Designing a minibinder against a Cyclobacterium response regulator

The target was a response regulator transcription factor from Cyclobacterium, or possibly one domain of it.

Target sequence: MKSGYRLFAIDDEPSVLLIIQHYFKEKFDVKVFSKPADAIAVMHEGNLPDIIICDLNMPDINGSEFVEFIRSSGFFAEIPLIVLSATESSEKKIDILNLGADDFMVKPFNPKELEARINSILRRSGKLAMESING

Starting binder, 94 residues: NKAKKKVKKKIKKIKKKGKVDEEDLEELIKIFLEFVDELYEMAGEDDKKIKTLLQQIKLVLEYGDPDFEVLEKLFKLLEEIEEKIKKEKKKRKQ

In silico complex, binder last:
Amino acid sequence: MKSGYRLFAIDDEPSVLLIIQHYFKEKFDVKVFSKPADAIAVMHEGNLPDIIICDLNMPDINGSEFVEFIRSSGFFAEIPLIVLSATESSEKKIDILNLGADDFMVKPFNPKELEARINSILRRSGKLAMESING
Amino acid sequence: NKAKKKVKKKIKKIKKKGKVDEEDLEELIKIFLEFVDELYEMAGEDDKKIKTLLQQIKLVLEYGDPDFEVLEKLFKLLEEIEEKIKKEKKKRKQ
């Protein structure tokens, strides 16, 4: 049974979206977007995620711009964000984390590792801590 | 190597059978990994994006617990990647 939490995944790479949707479908209400503008439109309609997985290198709005957008928005500012990147650059990682991303992962990624990082973030935000106590 | 034909044949056999057991998935994933490896060897040095995508698919096959529906979608994606690799080789010969 799903946790009731909503996960947004934003990536222009079809294989990434397919895997996140499949792997997390029994754990989250998963919505996938090939364009960040479509995810933003859904969020403006009031359909907010509990966590966002966002690609760094997107053609229209890159991941840095997306993180800045989310964090500068009064309504969206606290949504947990993990950024995925094909580049393993300490400078890019530091920049993204300083902009307000909660975590950074390099592609190609292991779905089990992504799950562990999502769960870690949700526990720190209080969304999963009560679940372990209540059983 | 004929991994692509093995994948296609196995998918057709599973569809005719109408159900998927665990042994079918294990065999299909094994053949898929062979197909991914073949495509990775075919890809050129300047096909870094394709090679990263193939590595991502490999991690999904190994760790993502794909079901038959996902494997069918991955087959279509691998066919598209194969077409891109063939086009790049054709351009280099011209």

The structures here were modeled rather than measured, so every effect on binding is a prediction.

1. Let's talk about L53M and Q56N, both in the binder's third helix. Together they were predicted to hurt binding. M53 lay against the target's E13, as leucine had. Q56 had rested on the target's P108 and F109 and hydrogen-bonded to the F109 backbone, but the shorter asparagine reached only P108. Elsewhere, the binder's I57 met the target's S15, while its D67 stopped pressing on the target's H22. Losing F109 altogether may have mattered, though this round could not separate the two mutations. The starting design remained the running best.

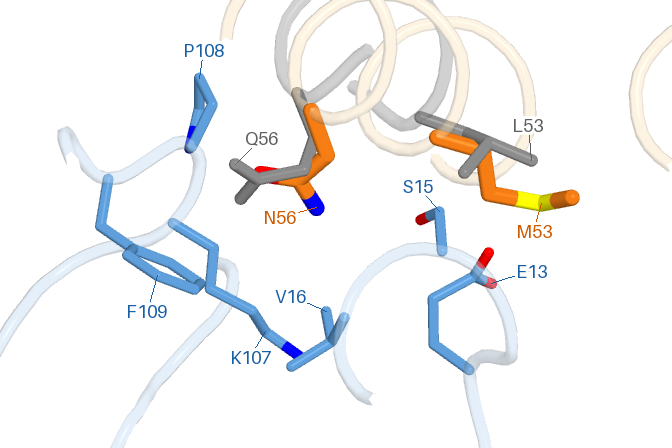
Q56N and L53M near the target's E13, P108 and F109, with old side chains gray, new ones orange and target residues blue. Throughout, dashed lines are the polar contacts of just the one model drawn; a bond that most other predictions lack is treated as absent in the text.

2. With Q55M in the same helix, the binder's predicted affinity held steady. Glutamine and methionine both leaned on the target's P108. They are similar in length, so the contact apparently depended little on whether the tip was polar. The running best kept Q55.

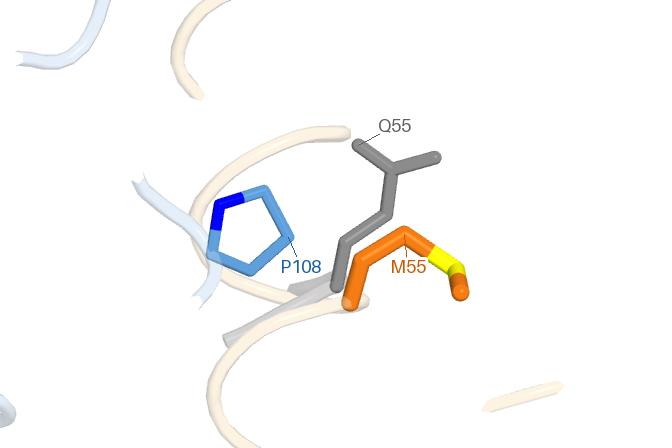
Q55M beside the target's P108.

3. In terms of predicted binding, Q56W with V60I was a large step backward from the running best. Q56 had held the target's P108 and F109, and V60 had touched its I19. After the mutations, the binder could not be placed on the target with confidence, so there were no new contacts to read. Both side chains grew, which made crowding a reasonable guess, and neither was kept.

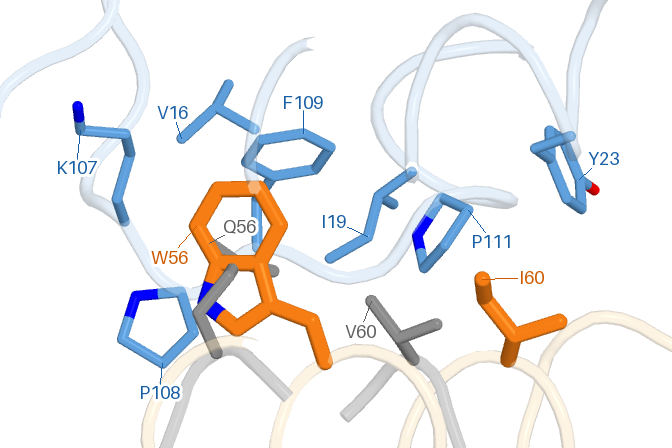
Q56W and V60I among the target's I19, P108 and F109.

4. Now consider Y63W, in the third helix, and D67Q, in the loop after it. They were predicted to hurt binding badly and were discarded. Y63 had lain against the target's N110, while D67 had touched its H22 and formed a salt bridge with its K25. Tryptophan needs more room than tyrosine, and neutral glutamine cannot form a salt bridge. Either could have mattered, but no reliable complex emerged to tell us.

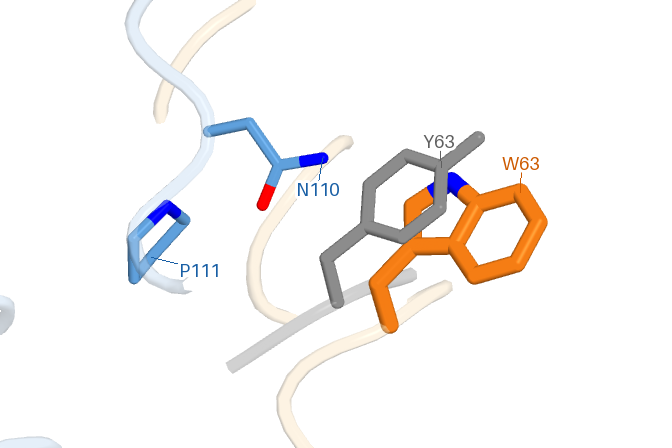
Y63W by the target's N110 and P111.

5. When the binder carried Q56L and D67T, its expected affinity fell sharply, and again its placement was uncertain. Leucine put a forked, nonpolar side chain where glutamine had met the target's P108 and F109, and threonine removed the charge that had paired with the target's K25. The cost could not be divided between them, and the starting design stayed in front.

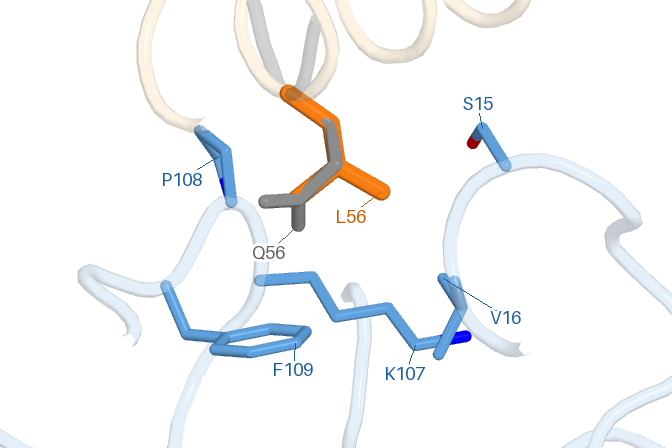
Q56L, laid onto the earlier design's pose, near the target's P108 and F109.

6. In this round, L53E with L77I was a predicted improvement over the running best. L53 had rested on the target's E13, and glutamate now put one negative charge near another, which is normally unfavorable. In the fourth helix, the binder's residue 77 moved its contact from the target's S15 to P14. The binder's I57 also reached the target's S15, and its Y63 reached the target's P111. Perhaps the added packing outweighed the repulsion, but the contacts did not fully explain the gain. Both mutations went into the new running best.

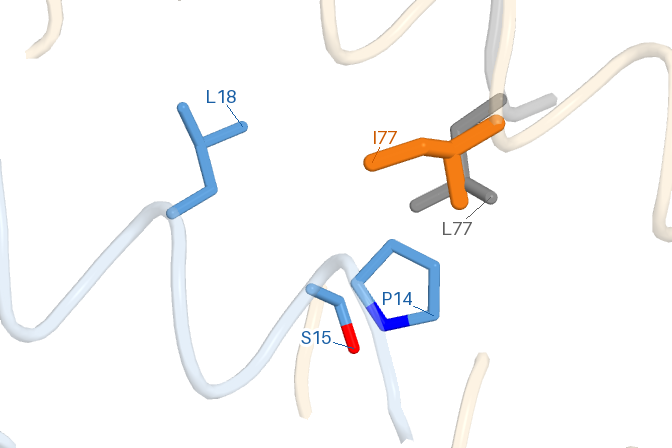
L77I beside the target's P14, S15 and L18.

7. Let's turn to Q56W with L74M. This pair was predicted to hurt binding severely and was dropped. Q56 had contacted the target's P108 and F109, and L74, in the fourth helix, its L18, but the variant found no dependable position on the target. Tryptophan at 56 had now fared badly with two different partners. That suggested too little room for its rings, although it was never tried alone.

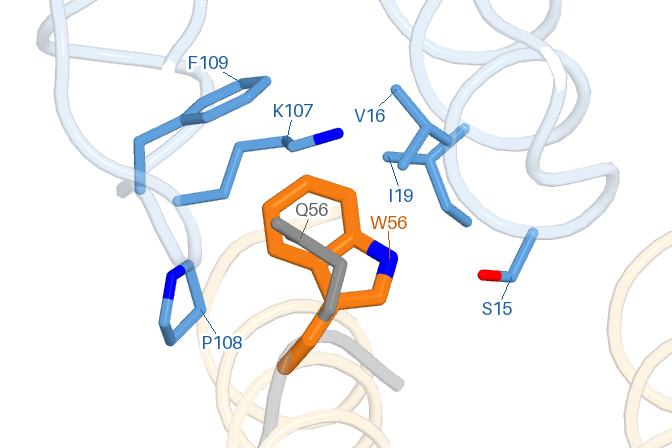
Q56W near the target's I19, P108 and F109.

8. Given G64A and I77V, the binder lost predicted affinity. Residue 64, in the loop after the third helix, kept its backbone hydrogen bond to the target's H22, but the binder's D67 no longer lay against that histidine. Valine, one carbon smaller than I77, only grazed the target's P14. Glycine permits backbone angles that alanine resists, so a strained loop was one possible cause. The running best was unchanged.

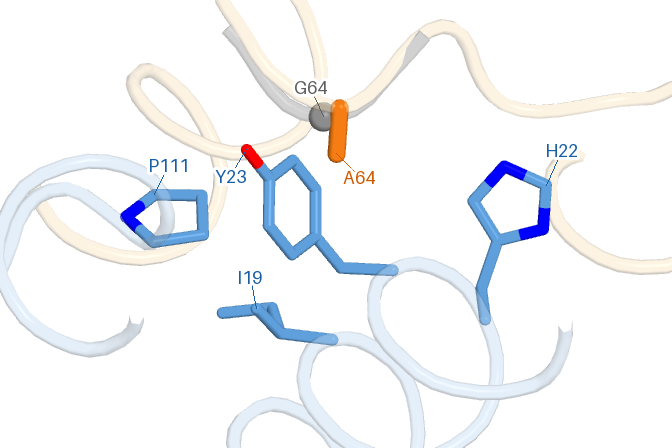
G64A near the target's I19, H22 and Y23.

9. For predicted binding, K48Y with V60Y, both in the third helix, was a step up from the running best. Residue 48 had no lasting target contact before or after. Y60 kept valine's contact with the target's I19 and added a hydrogen bond to its H22, a natural fit for a nonpolar ring tipped with a hydroxyl. The binder's E53 and I77 both gained contact with the target's S15, E53 also through a hydrogen bond. Meanwhile, the binder's Y63 left the target's P111, and its D65 lost a backbone hydrogen bond to H22. The contacts pointed toward Y60, but neither mutation was isolated, and both were carried forward.

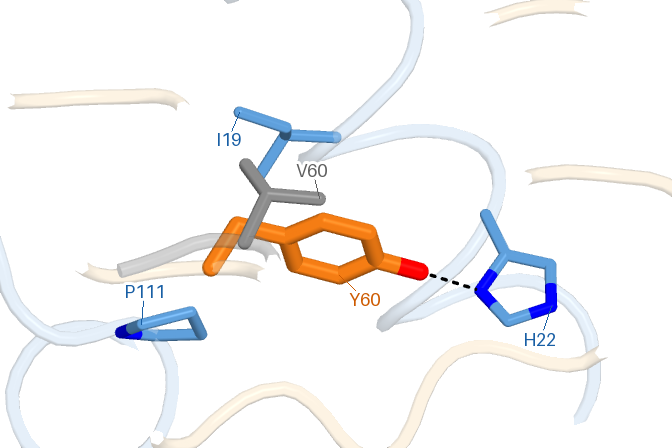
V60Y beside the target's I19 and H22.

10. Let's look at E53Q. It was predicted to leave binding about the same. E53 had touched and hydrogen-bonded to the target's S15 while sitting near the like charge of E13. Neutral glutamine touched and hydrogen-bonded to E13 instead. The binder's Y63 regained the target's P111, and its I77 lost the target's L18. Relief from repulsion may simply have been offset by the lost contacts, and E53 stayed.

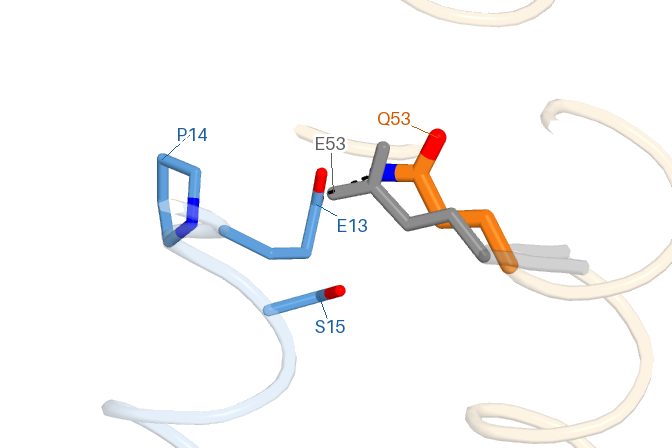
E53Q by the target's E13 and S15.

11. With I57L and D67H on the binder, modeled affinity fell. I57, in the third helix, had sat firmly on the target's S15, whereas leucine just brushed S15 and I19. D67 had engaged the target's H22 and K25 through packing, a hydrogen bond and a salt bridge, but the mostly neutral histidine hardly reached K25. New contacts from the binder's Q56 to the target's I19, and from its Y63 to the target's P111, evidently did not compensate. Neither mutation was kept.

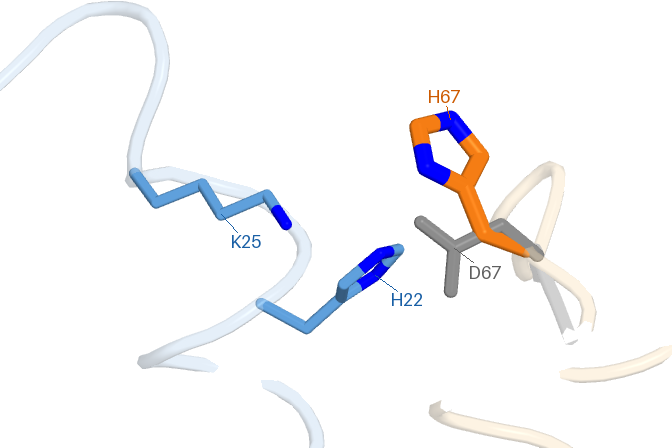
D67H near the target's H22 and K25.

12. In terms of computed binding, I57Y with Y63F was a step backward from the running best. Y57 covered the target's I19 as well as S15, and F63, lacking tyrosine's hydroxyl, extended from the target's N110 to P111 and K112. However, the binder's T52 lost the target's K107, and its E53 lost the hydrogen bond to S15. The bulkier residue at 57 may have shifted the helix. Broader contact at the mutated sites was not enough, and the running best stood.

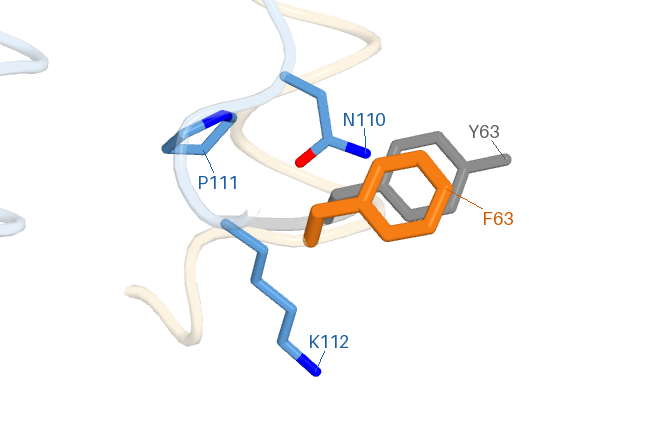
Y63F against the target's N110, P111 and K112.

13. Next, take E53K and I77E. They were predicted to hurt binding and were set aside. K53 formed a salt bridge with the target's E13, as opposite charges should, but gave up the hydrogen bond to S15. I77 had spanned the target's P14, S15 and L18. Glutamate kept only S15 and brought its own negative charge near E13. Placing a charge on that largely nonpolar patch plausibly cost more than the salt bridge returned, though the two were not tested apart.

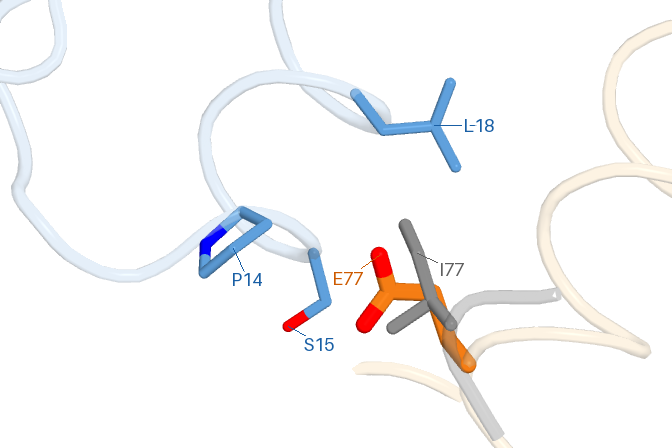
I77E beside the target's P14, S15 and L18.

14. When the binder carried I57T alone, its predicted affinity dropped. Threonine branches as isoleucine does, but is smaller and more polar, and the firm contact with the target's S15 faded to light touches on S15 and I19. The binder's E53 gained some contact with the target's E13. Since variants with leucine or tyrosine at 57 had also lost ground, isoleucine's particular size and shape seemed to suit this spot, and it stayed.

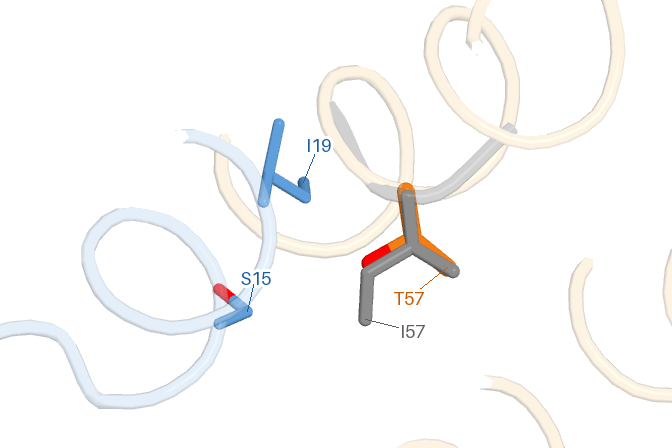
I57T near the target's S15 and I19.

15. On its own, I77V was neither a gain nor a loss in predicted binding relative to the running best. Valine kept the target's S15 but let go of P14 and L18, so those contacts appeared dispensable. This cast suspicion on G64A for the loss in round 8, although the surrounding design had changed since then. I77 was retained.

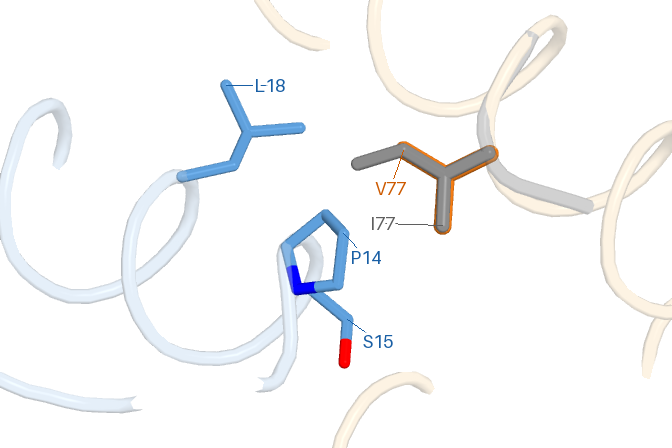
I77V beside the target's P14, S15 and L18.

16. Let's talk about Q56T. It was predicted to help binding. Threonine gave up glutamine's hydrogen bond to the backbone of the target's F109, yet still rested on both P108 and F109. The binder's T52 now reached P108 too, and its L59 reached the target's N110. A compact side chain probably let the helix settle against this loop, making close fit more valuable than that hydrogen bond. This variant became the running best.

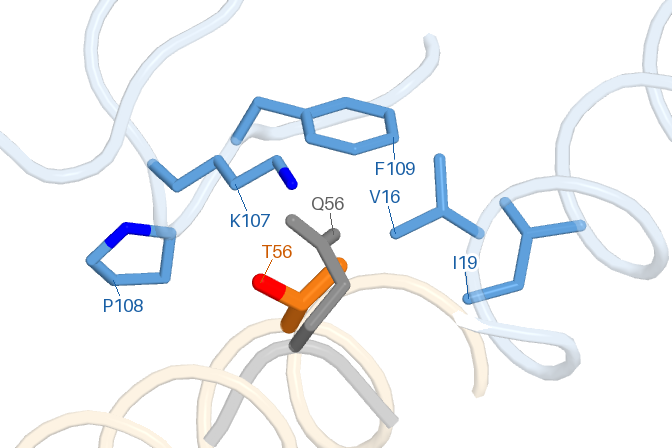
Q56T by the target's P108 and F109.

The best design overall came from round 16 and carried K48Y, L53E, Q56T, V60Y and L77I. It was predicted to bind far better than the starting design, and its interface was modeled with confidence.

Final binder: NKAKKKVKKKIKKIKKKGKVDEEDLEELIKIFLEFVDELYEMAGEDDYKIKTELQTIKLYLEYGDPDFEVLEKLFKILEEIEEKIKKEKKKRKQ

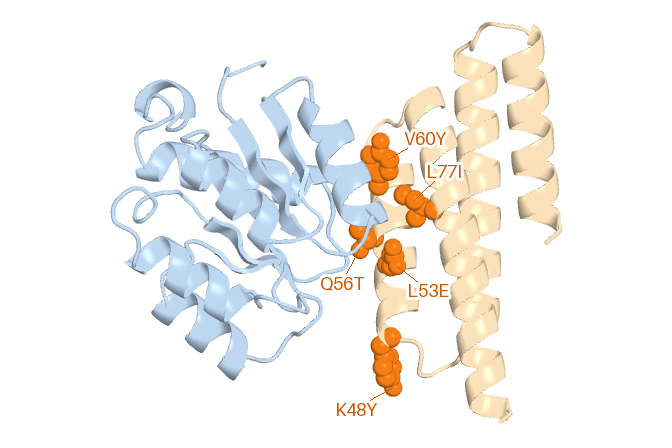
The whole final complex, with the target pale blue, the binder pale orange and the side chains that differ from the start shown as orange spheres.

So what did this target want? Along its loop from K107 to N110, the predictions favored close packing by the binder's T52, Q55, T56, L59 and Y63. The clearest preference was for compact threonine at 56, while 55 accepted either glutamine or methionine.

On the target's helix from P14 to H22, they favored isoleucine at binder position 57 and, in a paired mutation, tyrosine at 60, reaching both I19 and H22. The binder's V70, K73 and L74 covered the target's L18, and either isoleucine or valine served at 77. As for charge, the binder's K49 paired with the target's D12 and its D67 with the target's K25, and every variant that replaced D67 scored worse. Position 53 tolerated glutamate or glutamine, each finding a hydrogen bond.

The predictions argued against shrinking I57 to threonine. Less certainly, because these came in pairs, they also argued against tryptophan, leucine or asparagine at 56, leucine or tyrosine at 57, replacing G64 or Y63, and a negative charge at 77.